# Minibinder design review: a DUF306 domain-containing protein

The target is a DUF306 domain-containing protein from unclassified Acidobacteriota, possibly a single domain of the full protein.

Target sequence: MIERLGLLSMLLLAPLVAPARAADVTGTWRVTISRADGTITGKASLKQTGDKVTGWVGPSENDPIPVTGILKGNKLTLKTSPQPGRTVAFDKCDVTVNGDKMVGTIDSDKGKIEFVRSTP

The site spans several strands and adjoining loops. Target T54, P66, T68, G69 and I70 provide an uncharged surface, accompanied by the lysines K47, K52, K72, K79 and K92.

Starting minibinder, 94 residues: MSLKEKVKEKIKELLKEYMGVEFVKEKENYLYFKKKGEEEELELDLDDDDMFVLYFNGYIVAAFYLDKEEEKLTMIVLYPKDGKMNEEEYEDKL

A model of the two together, with the target as the first chain:
Amino acid sequence: MIERLGLLSMLLLAPLVAPARAADVTGTWRVTISRADGTITGKASLKQTGDKVTGWVGPSENDPIPVTGILKGNKLTLKTSPQPGRTVAFDKCDVTVNGDKMVGTIDSDKGKIEFVRSTP
Amino acid sequence: MSLKEKVKEKIKELLKEYMGVEFVKEKENYLYFKKKGEEEELELDLDDDDMFVLYFNGYIVAAFYLDKEEEKLTMIVLYPKDGKMNEEEYEDKL
């Protein structure tokens, strides 16, 4: 009786699931930003080290705008430097990472942003 | 000294050591820095609790990541070199 209850408790507490693969945002991405005033596309290249994310966004790799962020679970927060006259212009975005797609919102403008992973 | 004050003091120390910039003032949720002999200020945004971003001329040039559990601060400096965006990472205890 007692041994069966103890074994059952161990089985209930012993996860057989390997740790979920942490979201891995390293790579290149196509970026789509949708606002009330229109839709803009661009590119990003991100590098993840632990929970830290760095890299760039921009209309192309020839105009890299620095970006930095932090990944908590599958939630990625990115900050960048909007510059007047640049096509990729947001201060902060919050996205949910799901494999090759990240979808979320741009800060106070309530715009939408989508990242779709690019093949090398 | 509070955790918040320890973080600010460590940021000032790291920026002076690795970027050669001196603290100027604190205003609202920003720390301001200058390189000796230059007019343009760098702005450190303190609005978030665990990531603090340093701006120069509207560009991100560094970010600081706080690990509250380990009381550790990681600075990542971002800069262009040879047509690429490069990084250097520095880490210190508070």
């Amino acid at each position: 009786m007692i041994e069966r209850l103890g074994l059952l408790s161990m089985l209930l507490l012993a996860p057989l699931v390997a740790p979920a693969r942490a979201a891995d945002v390293t790579g290149t991405w196509r970026v789509t930003i949708s606002r009330a005033d229109g839709t803009i596309t661009g590119k990003a290249s991100l590098k993840q080290t632990g929970d830290k994310v760095t890299g760039w966004v921009g209309p192309s790799e020839n105009d890299p705008i620095p970006v930095t962020g932090i990944l908590k679970g599958n939630k990625l927060t990115l900050k960048t430097s909007p510059q007047p006259g640049r096509t990729v212009a947001f201060d902060k975005c919050d996205v949910t990472v799901n494999g090759d797609k990240m979808v979320g919102t741009i800060d106070s403008d309530k715009g939408k942003i989508e990242f779709v992973r690019s093949t090398p | 000294m509070s955790l918040k004050e320890k973080v600010k003091e460590k940021i000032k120390e790291l920026l002076k050591e690795y970027m050669g910039v001196e603290f100027v003032k604190e205003k609202e949720n920003y720390l301001y820095f200058k390189k000796k002999g230059e007019e343009e200020e760098l702005e450190l945004d303190l609005d978030d609790d665990d990531m603090f971003v340093l701006y120069f001329n509207g560009y991100i040039v560094a970010a600081f990541y706080l690990d509250k559990e380990e009381e550790k601060l990681t600075m990542i400096v971002l800069y262009p070199k040879d047509g690429k965006m490069n990084e250097e990472e520095y880490e210190d205890k508070l």

All structures and outcomes here are predictions from computation, and none has been checked by experiment.

At the start, binder D45, D48 and D50 form salt bridges to target lysines, while binder M51, V53, I60 and A63 gather around target T68. Binder Y65 hydrogen-bonds to the backbone of target V53 and G69, and binder I76, L78 and E87 meet target T54.

Each trial mutates the incumbent, the best design so far, and only improvements are carried forward. Below, target residues are labelled as such, and all others belong to the binder.

## The strands facing target P64, P66 and T68

In trial 1, the predicted outcome of V53->T with M85->F is an improvement, and both enter the incumbent. On strand 4, valine rests on target T68, whereas threonine contacts target K79 and hydrogen-bonds to it. On strand 7, phenylalanine keeps methionine's contact with target P66 and adds target P64, as suits an aromatic ring beside prolines. Y59 loses its hydrogen bond to target R86. Neither mutation can be credited alone.

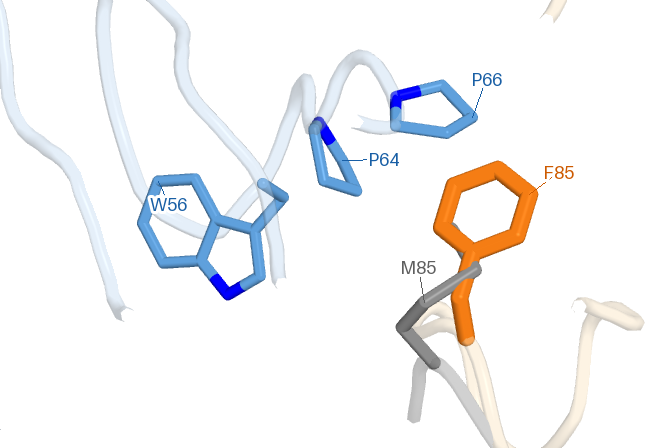
M85->F beside target W56, P64 and P66, with the old side chain gray, the new one orange and target residues blue. In every panel, a dashed line is a polar contact in that particular model; the text follows the consensus of the predictions, so the two can differ.

With P80->I in place in trial 2, predicted binding is stronger than the incumbent's, and the mutation is kept. Proline at this strand 6 position has no lasting contact, but isoleucine reaches target P64. L78 gains target P66, and F85 trades target P64 for target G55. The added nonpolar contact seems to outweigh losing D48's salt bridge to target K92 and I60's backbone hydrogen bond to target S81.

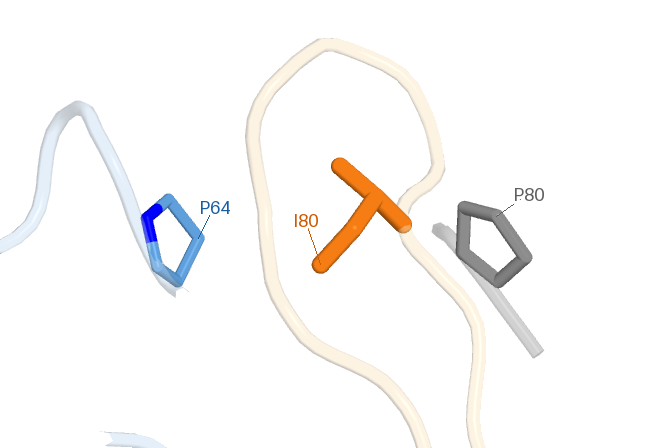
P80->I beside target P64.

Trial 3 combines G58->R and L78->P, and predicted binding goes down. The loop glycine's backbone hydrogen bond to target S81 gives way to an arginine that only grazes the surface. On strand 6, leucine covers target T54, P66 and T68, while proline retains only target P66. That reduced coverage is a plausible cause despite contacts gained elsewhere, though the two mutations are not separated.

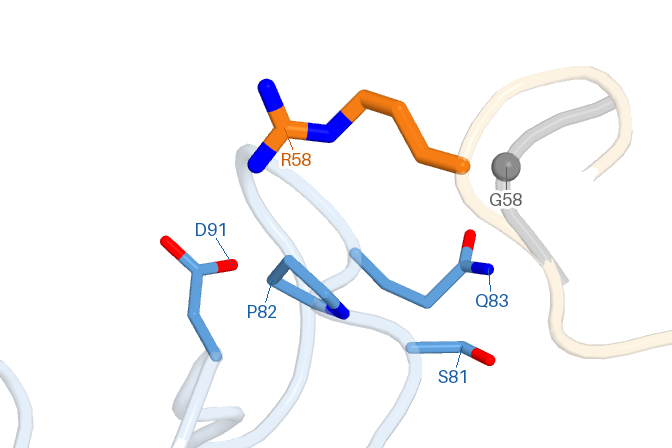
G58->R near target S81, P82, Q83 and D91.

## The binder's loops and strands 6 and 7

With D47->E in trial 4, the target is predicted to be engaged about as well as by the incumbent. Neither acid holds a contact from this loop, so the extra methylene has no evident use.

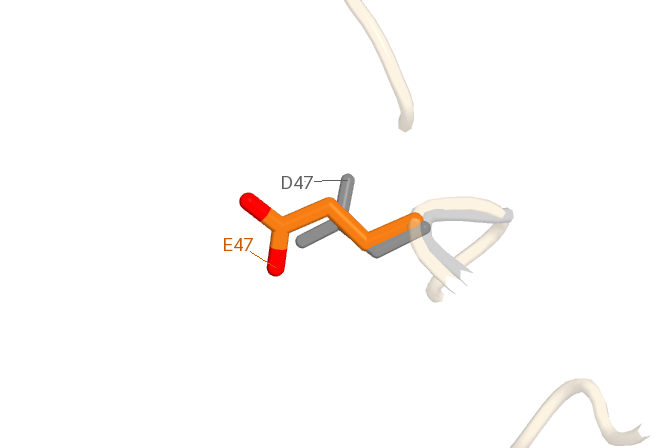
D47->E, with no target residue close enough to draw.

Once F85->M and E89->D are introduced in trial 5, the modelled interaction persists essentially unaltered. Methionine keeps target W56 and P66 but loses target G55, and the shorter acid on strand 7 gives up a glancing contact with target K52. An aromatic ring therefore appears optional at 85 in this background.

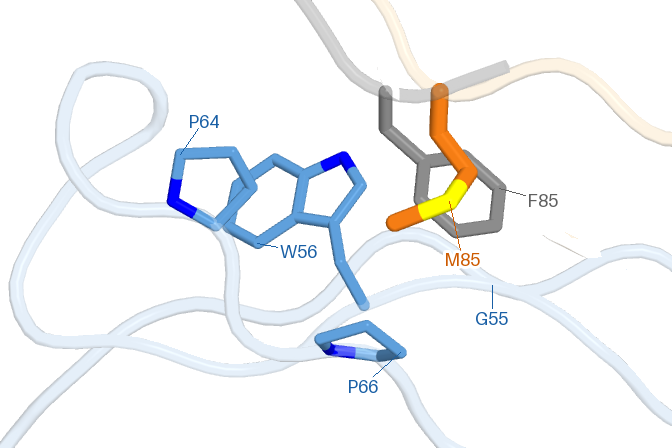
F85->M beside target G55, W56, P64 and P66.

The computed outcome of N57->E in trial 6 is no appreciable change. This loop position has no stable target partner before or after gaining a charge.

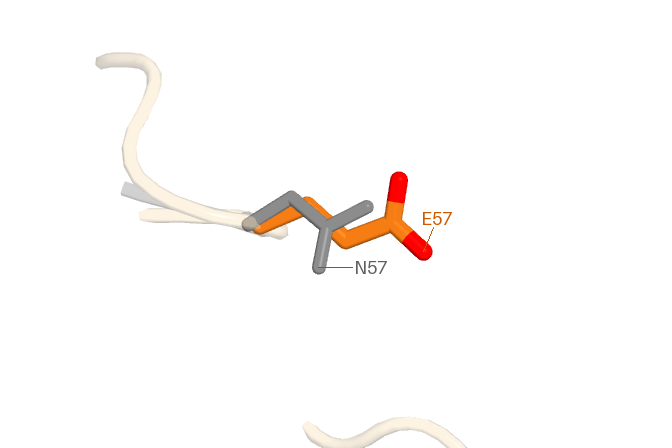
N57->E, with no target residue near enough to show.

With D50->N and L78->E in trial 7, predicted binding is far weaker than the incumbent's. The variant has no reliable bound arrangement, so only the old contacts offer clues. Asparagine removes the charge that pairs with target K72, and glutamate puts a charge where leucine lies against target T54, P66 and T68. Burying a carboxylate there is probably costly, but either mutation may contribute.

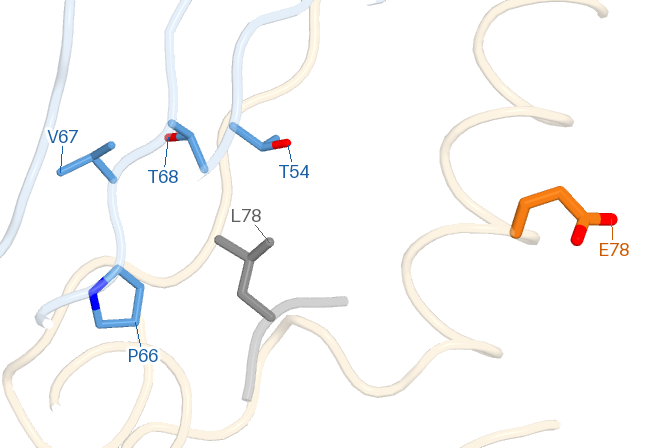
L78->E laid onto the earlier design's pose, with target T54, P66, V67 and T68.

## Strand 5 and the surface around target P66

Trial 8 pairs L15->A with I60->P, and predicted binding goes up, so both are carried forward. Position 15, in helix 1, holds no target contact in either form. On strand 5, isoleucine lies against target K79 and T80, whereas proline lies against target P66 and T80. T53 now contacts and hydrogen-bonds to target T68, and M51 gains target I70. The compact ring may let neighbouring strands seat better, although an indirect effect of A15 cannot be excluded.

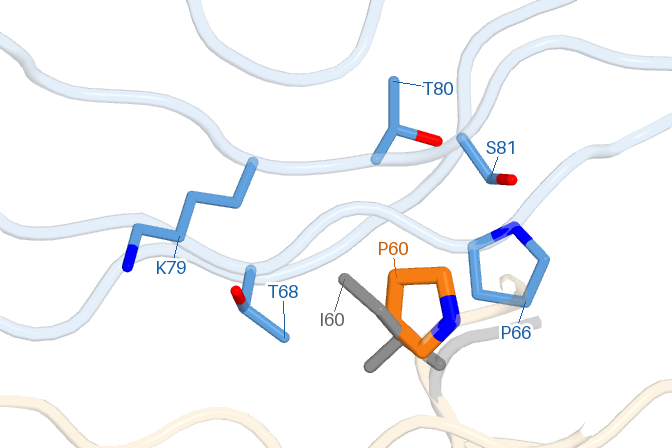
I60->P with target P66, T68, K79, T80 and S81.

With G58->D in trial 9, modelled engagement roughly matches the incumbent's. The hydrogen bond to target S81 uses the backbone and survives the added side chain, which probably explains the tolerance.

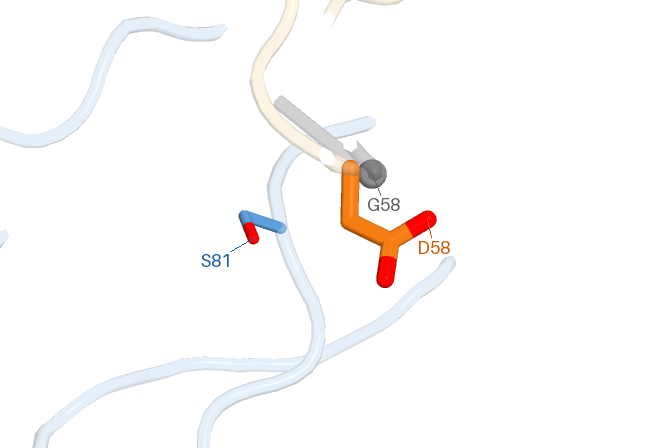
G58->D beside target S81.

Once L78->A and F85->E are introduced in trial 10, the predicted interaction weakens greatly, and the binder cannot be placed with confidence. In the incumbent, L78 covers target T54 and P66, and F85 covers target G55, W56 and P66. Shortening one and charging the other likely dismantles a shared hydrophobic patch, with each mutation's share unknown.

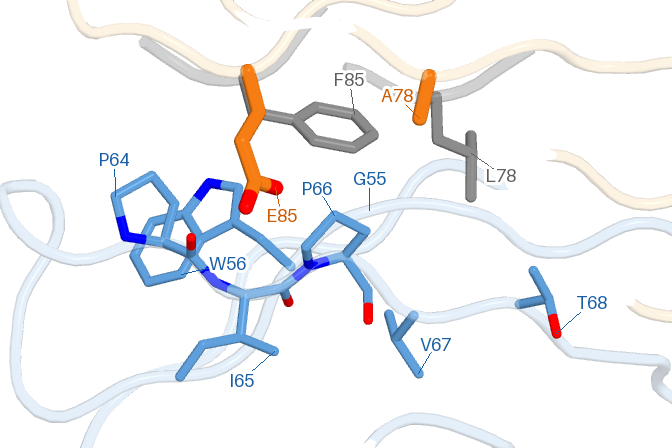
F85->E and L78->A laid onto the earlier design's pose, with target G55, W56 and P64 through T68.

## The acidic loop positions

In trial 11, D48->N with D50->E brings no real change in predicted engagement. N48 forfeits the salt bridge to target K79 and merely brushes target I70. E50 keeps the bridge to target K72, although it sits near the like charge of target D51. The charge at 48 seems dispensable, perhaps because D45 also pairs with target K79.

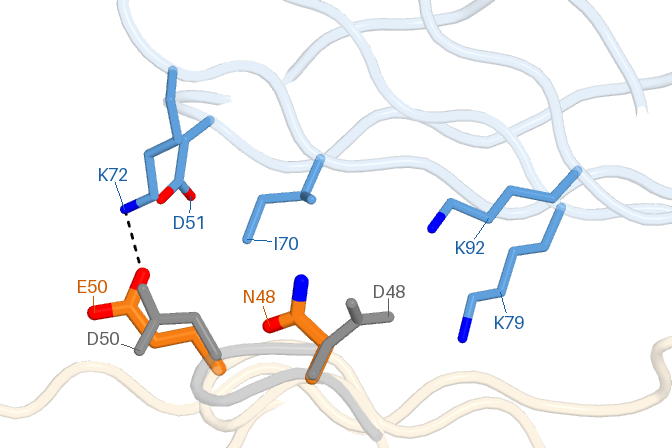
D50->E and D48->N with target D51, I70, K72, K79 and K92.

With E70->K in trial 12, expected binding is about the same as the incumbent's. Neither loop side chain holds on to the target. New hydrogen bonds appear from N57 to target Q83 and from Y59 to target R86, without evident benefit.

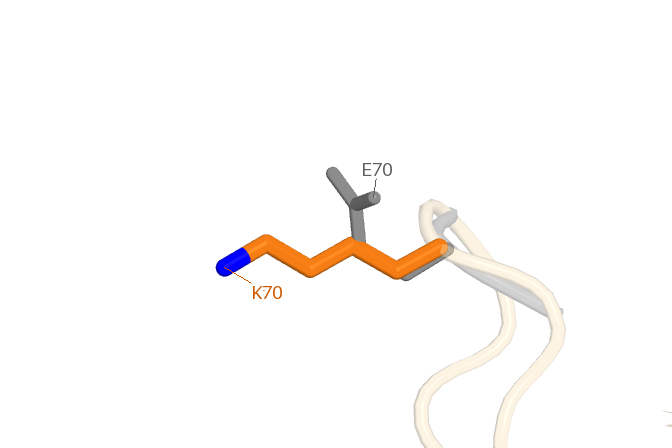
E70->K, with no target residue within drawing range.

## Strands 4 and 5 and the region around target K79

Trial 13 makes Y59->K, and predicted binding stays put. On strand 5, tyrosine contacts target I65 and hydrogen-bonds to target Q83, while lysine only skims target T80. G58 also loses its bond to target S81. New contacts from E43 and Y55 to target P82 may compensate.

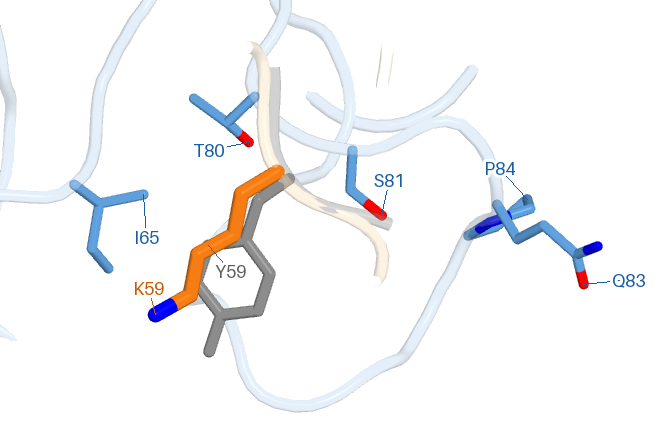
Y59->K with target I65, T80, S81, Q83 and P84.

With P60->Y and A62->E in trial 14, the target is predicted to be engaged worse than by the incumbent. Proline's contacts with target P66 and T80 disappear, as does alanine's light touch on target T68, and neither replacement finds a steady partner. D45 loses its bridge to target K79 and M51 leaves target I70, while Y55 gains target S81 and P82. This suggests that the bulkier strand 5 shifts the binder's seating.

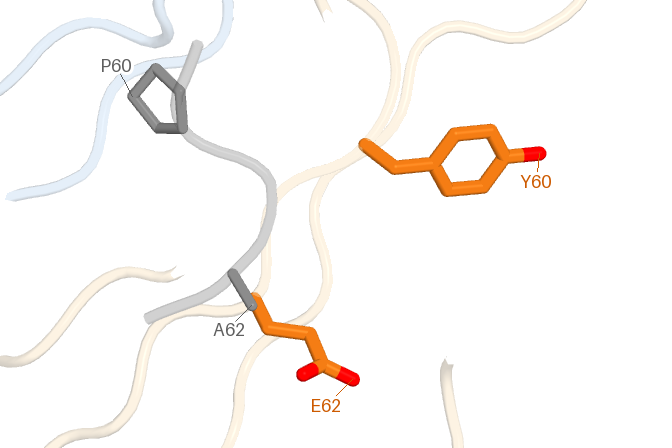
P60->Y and A62->E, with the old binder laid onto the new pose and no target residue close enough to draw.

Once D48->Q is introduced in trial 15, the computed interaction holds about level. The salt bridge to target K79 gives way to faint contacts with target I70, T77 and K79. This single mutation supports the view that 48 needs no charge.

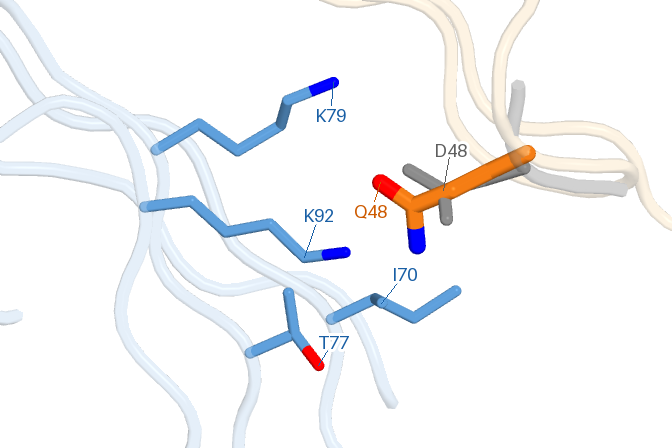
D48->Q near target I70, T77, K79 and K92.

The predicted outcome of T53->N in trial 16 is a loss. Asparagine still hydrogen-bonds to target T68 but no longer nestles against it. The D45 bridge to target K79 and the M51 contact with target I70 also go. Threonine's branched shape and methyl group seem to supply a fit that a hydrogen bond alone cannot.

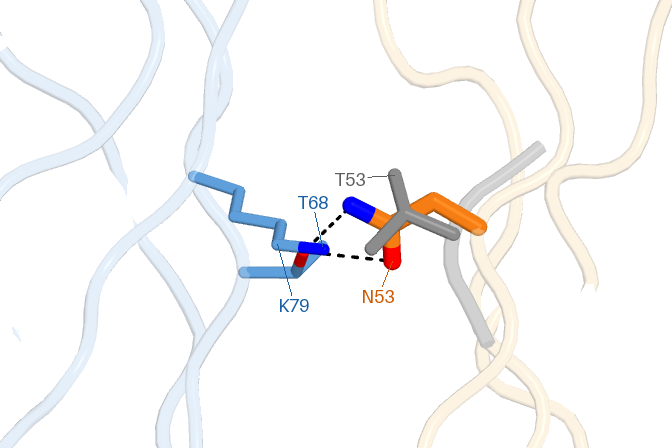
T53->N beside target T68 and K79.

With F56->L in trial 17, modelled binding is close to the incumbent's. Neither hydrophobic residue on strand 4 keeps a target contact. The N57 and Y59 hydrogen bonds of trial 12 reappear, again to no clear advantage.

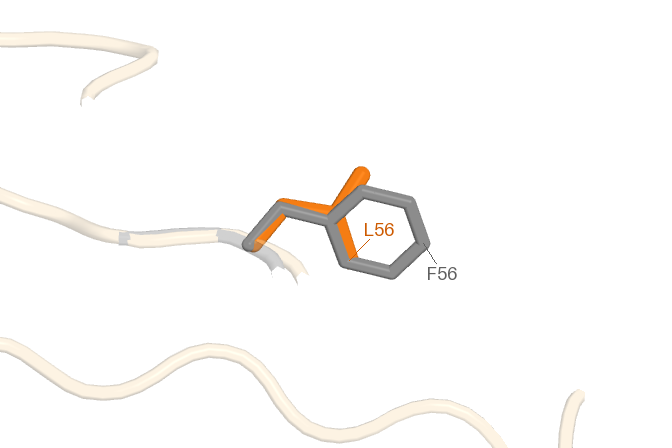
F56->L, with no target residue near enough to include.

Trial 18 makes P60->G, and predicted binding goes down sharply. Glycine loses the ring's contacts with target P66 and T80 and scarcely reaches target S81. T53 lets go of target T68, and D45 of target K79. Lost packing and a freer backbone may together unsettle this region.

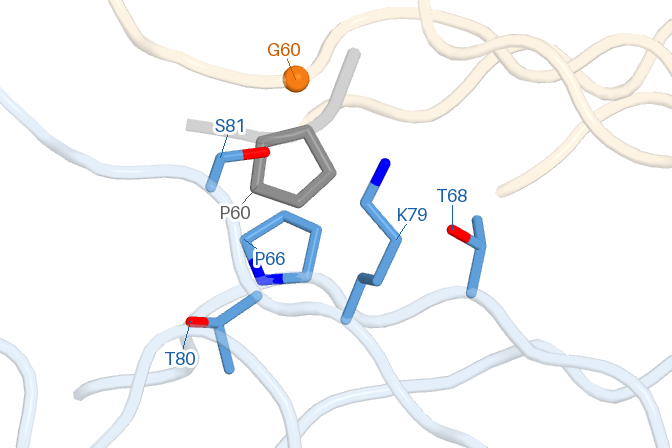
P60->G with target P66, T68, K79, T80 and S81.

With P60->Y alone in trial 19, predicted engagement is far worse than the incumbent's. No dependable pose emerges, but tyrosine is plausibly too large for the space proline fills by target P66 and T80. The contacts do not explain why the loss is milder alongside A62->E.

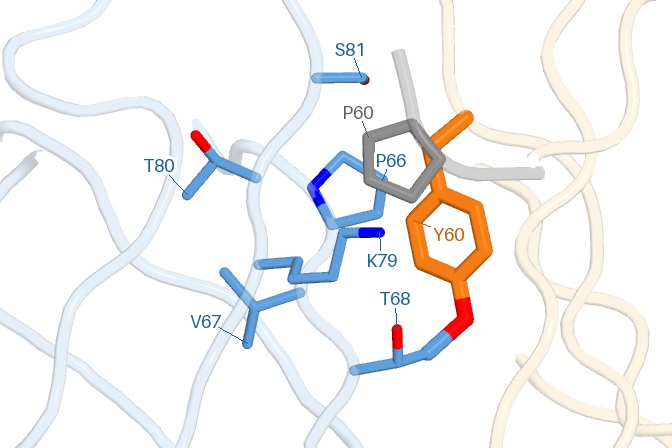
P60->Y with target P66, V67, T68, K79, T80 and S81.

## The whole interface

The best design is the incumbent from trial 8, carrying L15->A, V53->T, I60->P, P80->I and M85->F. It is predicted to bind far better than the start, with a confidently modelled interface.

Final sequence: MSLKEKVKEKIKELAKEYMGVEFVKEKENYLYFKKKGEEEELELDLDDDDMFTLYFNGYPVAAFYLDKEEEKLTMIVLYIKDGKFNEEEYEDKL

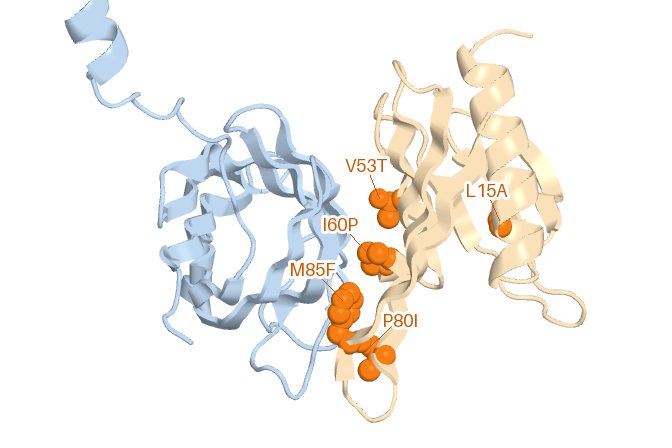
The final complex, with the target pale blue, the binder pale orange and side chains that differ from the start as orange spheres.

The predictions favor nonpolar cover over target T54, W56, P64 and P66: leucine at 78, isoleucine at 80, and phenylalanine or methionine at 85. They also favor compact, well-fitting residues nearby, with proline at 60 against target P66 and T80, and threonine at 53 against target T68. Acids at 45 and 50 pair with target K79 and K72, though their individual worth is not isolated. M51, A63, Y65, T74, I76 and E87 complete the interface but are never varied.

The predictions argue against glycine or tyrosine at 60 and asparagine at 53. They also discourage proline, alanine or glutamate at 78 and glutamate at 85, on evidence from paired mutations only. Positions 47, 48, 56, 57, 59 and 70 tolerate the substitutions tried, as 58 does aspartate, but none of these changes offers a predicted gain.